Target, the SH3 domain-containing protein from Sphingomonas (possibly one domain of it): MLDPLTHAVRRDIADIRLAEHVFAPHYVAPMERRIAVATVLCGDRDDGAVPIATLSKGDRFDVLDISGATAWGIAVKAGLVGYVAIAAIEGLSV

Starting design, a minibinder of 86 residues: MIKLAFKEIKKIKKENGRLKINYSAIIIDKDGDELIIDFILYLYEDNGLKRIDLKLADIDIEEYKKYKKVIRIFIKKVFKFWLKIQ

Structure prediction before any mutation:
């Protein structure tokens, strides 16, 4: 059983690098990006989001899913998995 | 103990912008009994993300539980191969 705060596993999707440890109907390869402007990493997607870390410009964030204005992925330095606004991610901002 | 004895890609085609792979694996338990597992993989990009969708054909949940480790290892190998040819 893998901890969803430190391993990129959701009910519907998992990081392909974890495929030998978890089953998921969907897998995704991480898309490496950098944080473009300081932001927060949140534990949930929506209004009830709980901030779990702060991310600085230049921090690596491996994107695994994009839904609306939010990306789900791995804050590599922090070793934490969560949600970041796409506006704060290099190459994903509108 | 379960061993992967043989694996065969039955068919590869492009479908609705996705690469569809039909795959069969023959698994042998320690008693020598053979089980054939068929599944479908869809490989595609969505919003720049490279994804695999897995669809298990004609396998019940109890058979899946017995062989999940072998299935998961294979999925990883197929995805790594796909990334190399991108």

Every structure here was modelled and every effect on binding was judged from the predicted interface; nothing was measured.

## I36E

Ile36 sat in the binder's third strand and made no steady contact with the target. The replacement put a negatively charged side chain there. The predicted effect was negative, and the starting design stayed as the reference. Glu36 could not be placed reliably in the model. With no target contact to lose, the interface does not explain the result; a charge may have disturbed the binder's own packing.

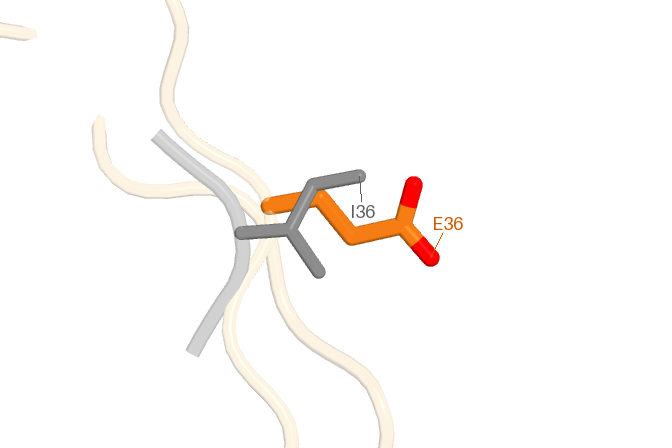
Close-up of I36E laid onto the earlier design's pose, with the old side chain gray and the new one orange; no target residue, which would be blue, is close enough to be drawn. These views use one predicted model apiece and draw its polar contacts as dashes; a bond that most other predictions lack is treated as absent in the text.

## R51N and R72L

Two replacements were made together. Arg51, in the fourth strand, lay against the target's Val28 and formed a salt bridge with its Asp65. Arg72, in the first helix, covered target residues Ala19 to Phe23. This candidate was computed to be neither favorable nor unfavorable, so the reference did not change. Asn51 turned to the target's His26, with a hydrogen bond, while Leu72 kept Ala19, Glu20 and Phe23 and added Tyr27. The lost charge pairing may have been offset by these new contacts, but the pair cannot be separated.

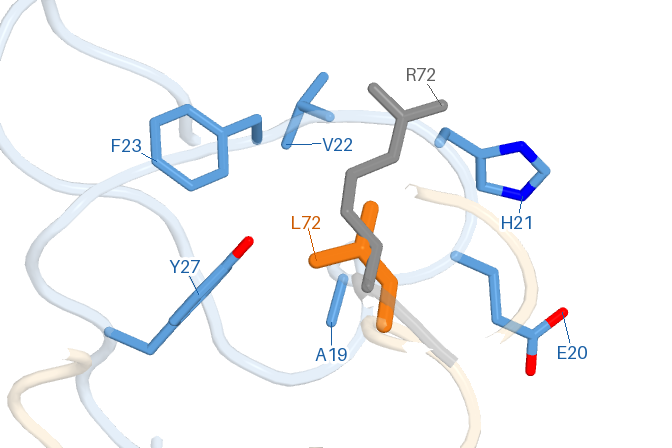
Close-up of R72L near target residues Ala19, Glu20, His21, Val22, Phe23 and Tyr27.

## L54M and L56E

Both positions are in the fourth strand. Leu54 rested on the target's Phe23, and its backbone was hydrogen-bonded to the backbone of Pro25; Leu56 only grazed Phe23. The predicted effect of the two replacements was close to nil, and the reference was kept. Met54 held Phe23 and Pro25 only loosely, and Glu56 had no steady partner. Elsewhere, the binder's Ile52 now met Tyr27 and Arg72 gained a hydrogen bond to the backbone of Val22, which may have made up for the weaker hold on Phe23.

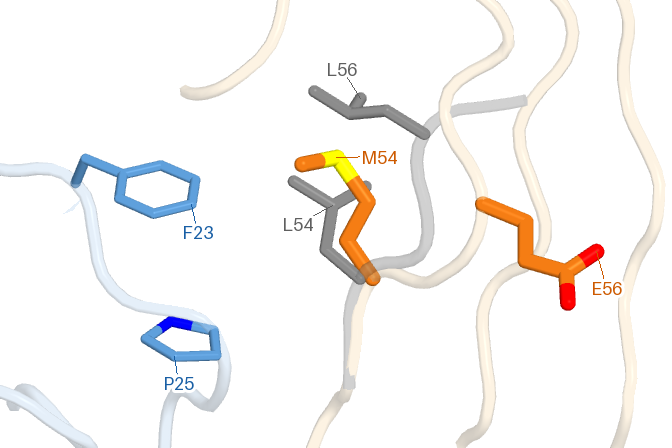
Close-up of L54M and L56E near target residues Phe23 and Pro25.

## I73L

Ile73, in the first helix, lay at the rim of the interface, just within reach of the target's Glu20. The candidate was expected to bind about as well as the reference, which remained in place. Leu73 touched Glu20 just as lightly. The two side chains are similar in size and equally greasy, which probably accounts for the flat result.

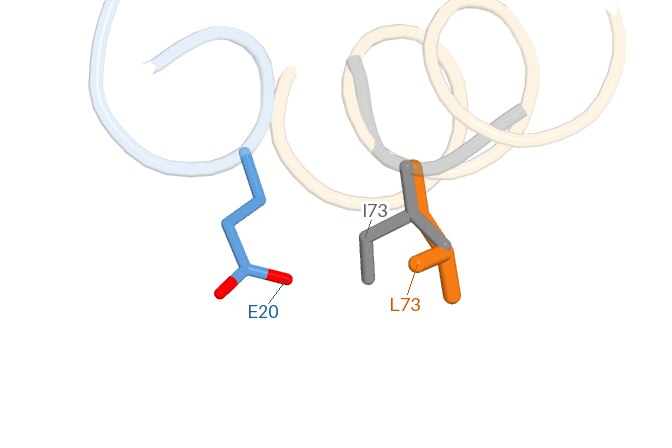
Close-up of I73L near the target's Glu20.

## N47V and R51H

Asn47, in a loop, lay against the target's Ile66, and Arg51 still had its contact with Val28 and its salt bridge with Asp65. With both replaced, the candidate was computed to be unfavorable and was not carried forward. Neither Val47 nor His51 settled into a dependable position. Histidine is a less certain carrier of positive charge than arginine, so a weakened pairing with Asp65 may have contributed, though the share of N47V is unknown.

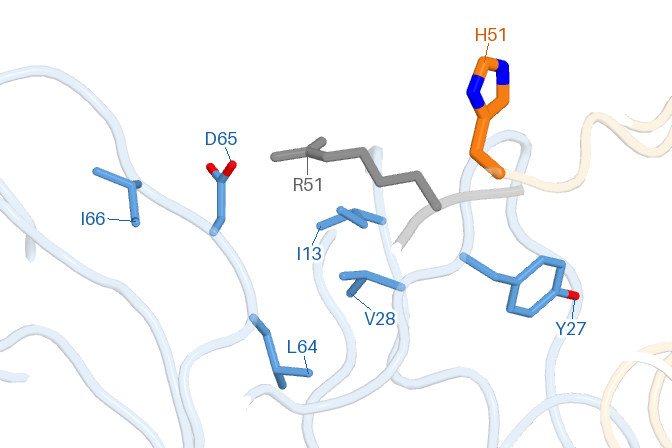
Close-up of R51H laid onto the earlier design's pose, near target residues Ile13, Tyr27, Val28, Leu64, Asp65 and Ile66.

## I52V and R72W

Ile52, in the fourth strand, was joined to the target's Tyr27 by a backbone hydrogen bond. Arg72 spread over Ala19 to Phe23 from the helix. The double replacement was expected to be a stronger binder and became the new reference. Val52 kept the backbone bond and also met Ile16, while Trp72 covered only Ala19 and Glu20. The binder's Ile61 gained Phe23, but Arg51 lost Val28, Ile75 lost Tyr27 and Lys76 lost its salt bridge with Glu20. Better greasy contact at Ile16 may have helped; which replacement mattered more is open.

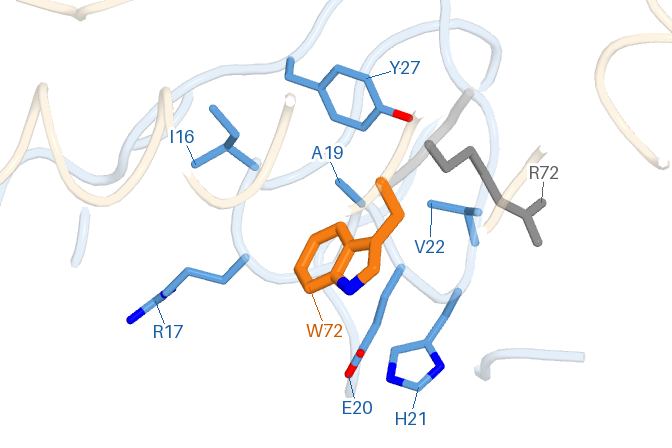
Close-up of R72W near target residues Ile16, Arg17, Ala19, Glu20, His21, Val22 and Tyr27.

## R51E

In the new reference, Arg51 still had its salt bridge with the target's Asp65. This replacement reversed the charge. The predicted effect was negative, and Arg51 was retained. Glu51 formed a hydrogen bond with His26 and lay against His26 and Val28, yet these contacts did not rescue the candidate. A likely reason is that a negative side chain cannot pair with Asp65 and would be repelled by it.

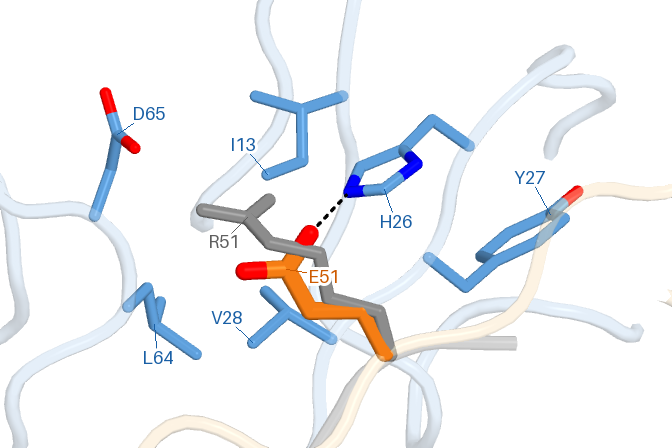
Close-up of R51E near target residues Ile13, His26, Tyr27, Val28, Leu64 and Asp65.

## L49Q and K68E

Leu49, in the fourth strand, was surrounded by the target's Val28, Met31, Val63, Leu64 and Asp65. Lys68, in the helix, brushed Glu20 and His21. Replacing both gave a candidate computed to be unfavorable, and the reference stood. Neither new side chain had a reliable position. Glutamine is polar and suits a mostly greasy site poorly, while Glu68 would bring like charge near Glu20; either could be responsible.

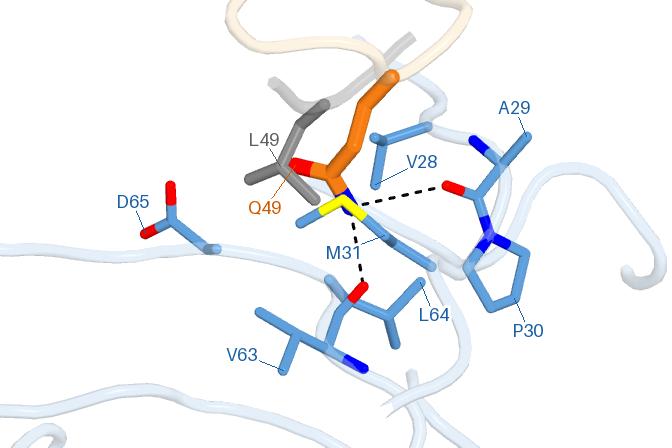
Close-up of L49Q near target residues Val28, Ala29, Pro30, Met31, Val63, Leu64 and Asp65.

## L54F

Leu54 lay against the target's Phe23 and shared a backbone hydrogen bond with Pro25. The larger, aromatic replacement was expected to be a weaker binder, so leucine stayed. Phe54 kept the backbone bond, but its side chain no longer rested on Phe23. Its extra bulk probably fitted less well there, even though Arg51 regained contact with Val28.

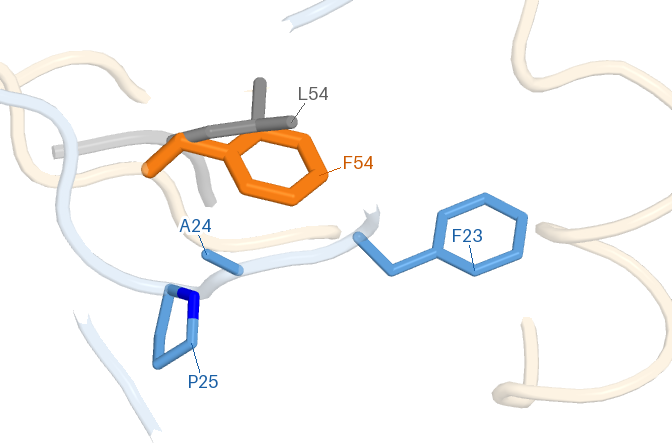
Close-up of L54F near target residues Phe23, Ala24 and Pro25.

## F79W

Phe79, in the first helix, covered the target's Ile16 and Arg17. Replacing it with tryptophan had no appreciable predicted effect, and the reference was unchanged. Trp79 held on to Ile16 and exchanged Arg17 for Ala29. Both residues are large and aromatic, which may be why the site accepted either.

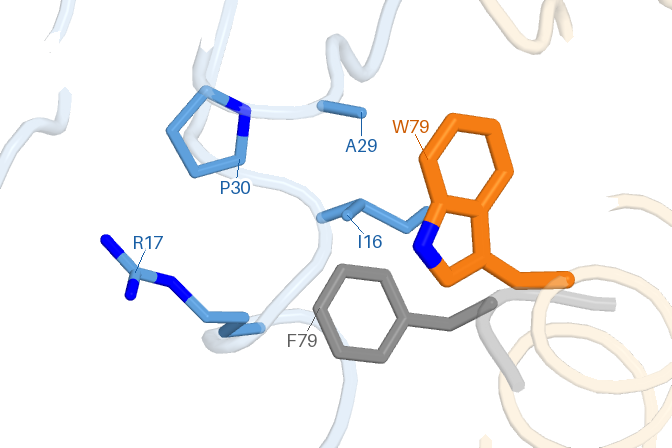
Close-up of F79W near target residues Ile16, Arg17, Ala29 and Pro30.

## V52I and D53S

Val52 touched the target's Ile16 and had its backbone hydrogen bond with Tyr27. Next to it in the strand, Asp53 lay against His26 and was hydrogen-bonded to it. The two replacements together were computed to be neutral, and neither was adopted. Ile52 kept the backbone bond but lost Ile16; Ser53 kept the hydrogen bond to His26 with less contact around it. Since the main hydrogen bonds survived, little may have been lost overall.

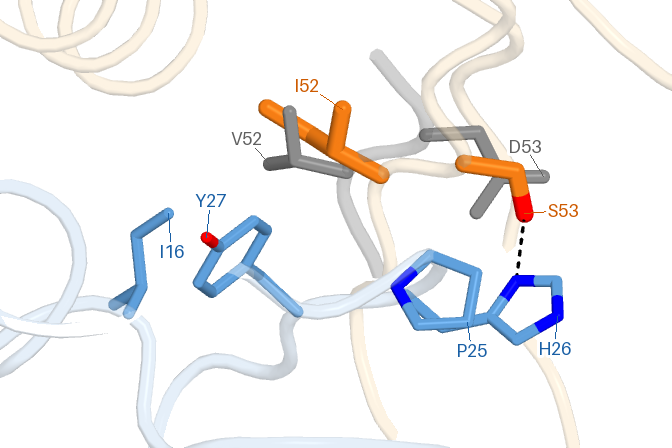
Close-up of V52I and D53S near target residues Ile16, Pro25, His26 and Tyr27.

## L49Y

Leu49 still sat among Val28, Met31, Val63, Leu64 and Asp65 of the target. The replacement offered a larger aromatic ring carrying a hydroxyl group. The predicted effect was strongly negative, and the reference kept its leucine. Tyr49 had no trustworthy placement in the model. Its size, its polar group or both may have been unsuited to the space leucine filled.

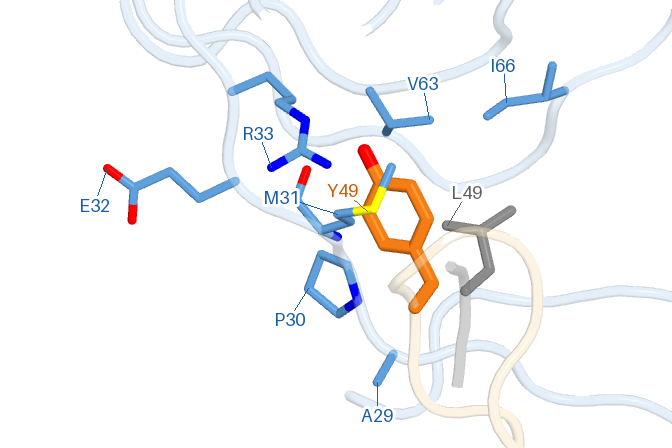
Close-up of L49Y laid onto the earlier design's pose, near target residues Ala29, Pro30, Met31, Glu32, Arg33, Val63 and Ile66.

## L49F and W72M

Here Leu49, with the same five target neighbors, was replaced together with Trp72, which lay on Ala19 and Glu20. The candidate was expected to be a weaker binder and was set aside. Phe49 kept all five neighbors and added Ile66, and Met72 reached from Ala19 to Phe23. The binder's Ile61, however, lost Phe23. More contacts did not mean a better prediction, and the contacts do not show which replacement was at fault.

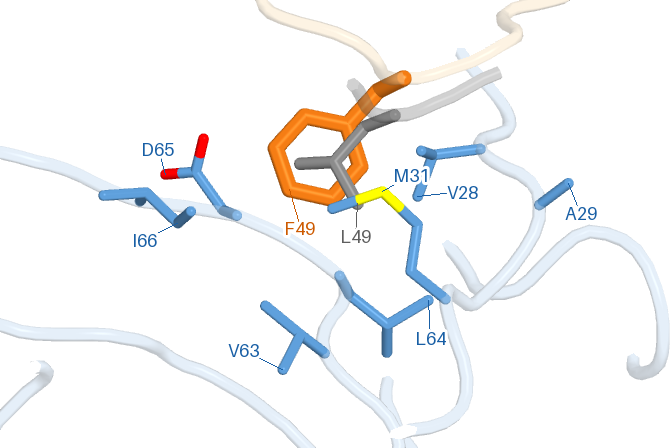
Close-up of L49F near target residues Val28, Ala29, Met31, Val63, Leu64, Asp65 and Ile66.

## R51K

Arg51 was paired with the target's Asp65. Lysine is also positively charged, but slimmer at its tip. The replacement was computed to be strongly favorable, and Lys51 entered the reference. It kept the salt bridge and also lay against Ile13 and Val28. Nearby, Tyr44 gained a hydrogen bond to His26 and Asn47 met Ile66, although Leu54 lost its backbone bond with Pro25. Lysine may have fitted beside the greasy residues better while keeping its charge, but the size of the gain is not fully explained.

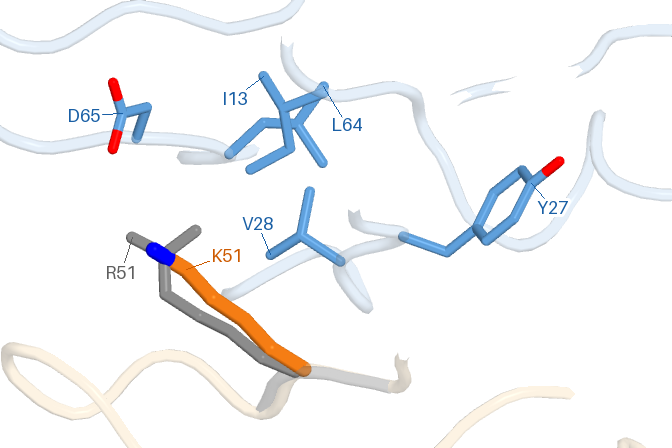
Close-up of R51K near target residues Ile13, Tyr27, Val28, Leu64 and Asp65.

## L49Y beside Lys51

The same tyrosine replacement was made in the Lys51 reference, where Leu49 touched Ile66 as well as its five earlier neighbors. Again the predicted effect was strongly negative, and the reference was untouched. Tyr49 once more lacked a dependable position. The change at position 51 had evidently not made this site more welcoming to a bulky, partly polar ring.

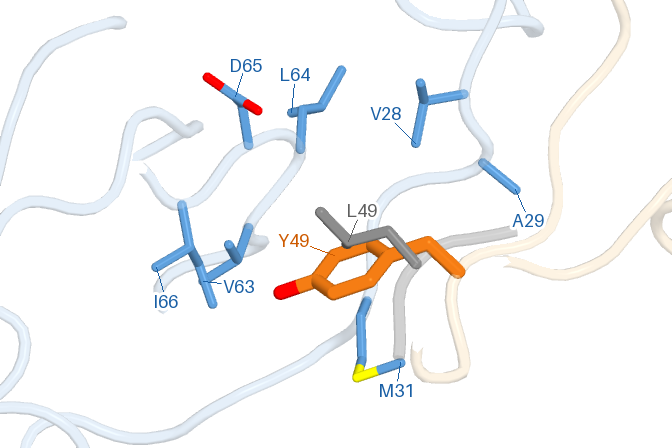
Close-up of L49Y near target residues Val28, Ala29, Met31, Val63, Leu64, Asp65 and Ile66.

## L54P

In this reference, Leu54 had no steady contact with the target. Its replacement by proline was computed to be strongly unfavorable and was dropped. Pro54 did touch Tyr27, but Val52 lost Ile16, Lys68 lost Glu20, and the binder's Asp46 came close to Asp65, which has the same charge. Proline is generally a poor strand residue, so it may have disturbed the strand that carries much of the interface.

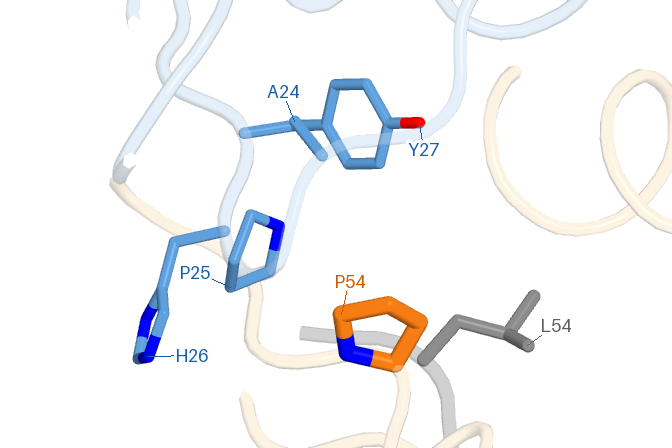
Close-up of L54P near target residues Ala24, Pro25, His26 and Tyr27.

## W72G

Trp72 covered the target's Ile16, Ala19, Glu20 and Tyr27. Glycine removed that side chain altogether. The candidate was expected to be a stronger binder and became the reference. Gly72 only skimmed Ala19 and Glu20, but Leu54 regained Phe23 and its backbone bond with Pro25, and also met Tyr27. Taking away the bulk may have let the strand settle closer, at the cost of several contacts, among them Tyr44 with His26 and Lys51 with Ile13.

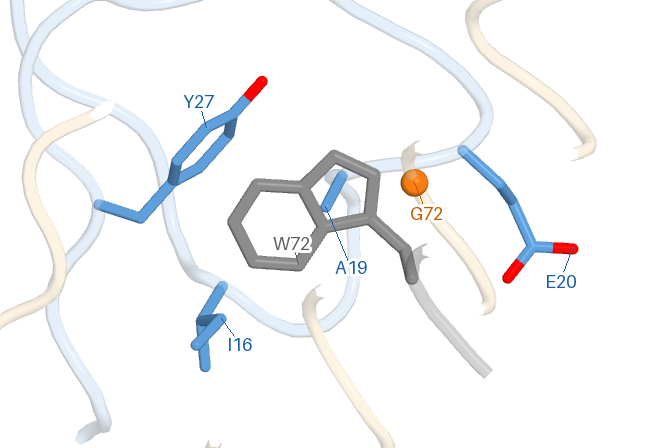
Close-up of W72G near target residues Ile16, Ala19, Glu20 and Tyr27.

## The final design

The best candidate overall carried R51K, I52V and R72G relative to the start, and was predicted to be a far stronger binder than the starting design.

Final design: MIKLAFKEIKKIKKENGRLKINYSAIIIDKDGDELIIDFILYLYEDNGLKKVDLKLADIDIEEYKKYKKVIGIFIKKVFKFWLKIQ

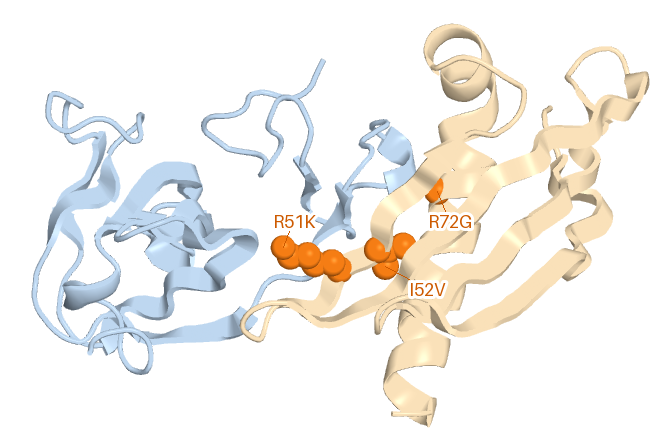
The whole final complex, with the target pale blue, the binder pale orange and the side chains that differ from the start shown as orange spheres.

## What this target wants from a binder

The predictions favor a strand, residues 49 to 54, laid along the target, with a helix beside it. Position 49 wants leucine among Val28, Met31, Val63, Leu64 and Asp65. Tyrosine was strongly unfavorable twice; glutamine and phenylalanine also did worse, though each came with a second replacement.

Position 51, near Asp65 and Val28, wants a positive charge, with lysine preferred to arginine and glutamate best avoided. Position 52 suits valine or isoleucine, with a backbone bond to Tyr27. Position 53 wants a small polar partner for His26: aspartate served, and serine was tolerated in a pair.

At position 54, leucine suits Phe23 and Pro25; phenylalanine was worse and proline much worse. On the helix, position 79 accepts a large aromatic residue against Ile16, and position 73 accepts isoleucine or leucine near Glu20. Lysines at 68 and 76 suit the area around Glu20, though the evidence against a negative charge at 68 comes only from a pair.

Position 72 did best with glycine once Lys51 was present, so covering more of the target there is not a goal in itself. Away from the interface, a charge in place of Ile36 is also best avoided.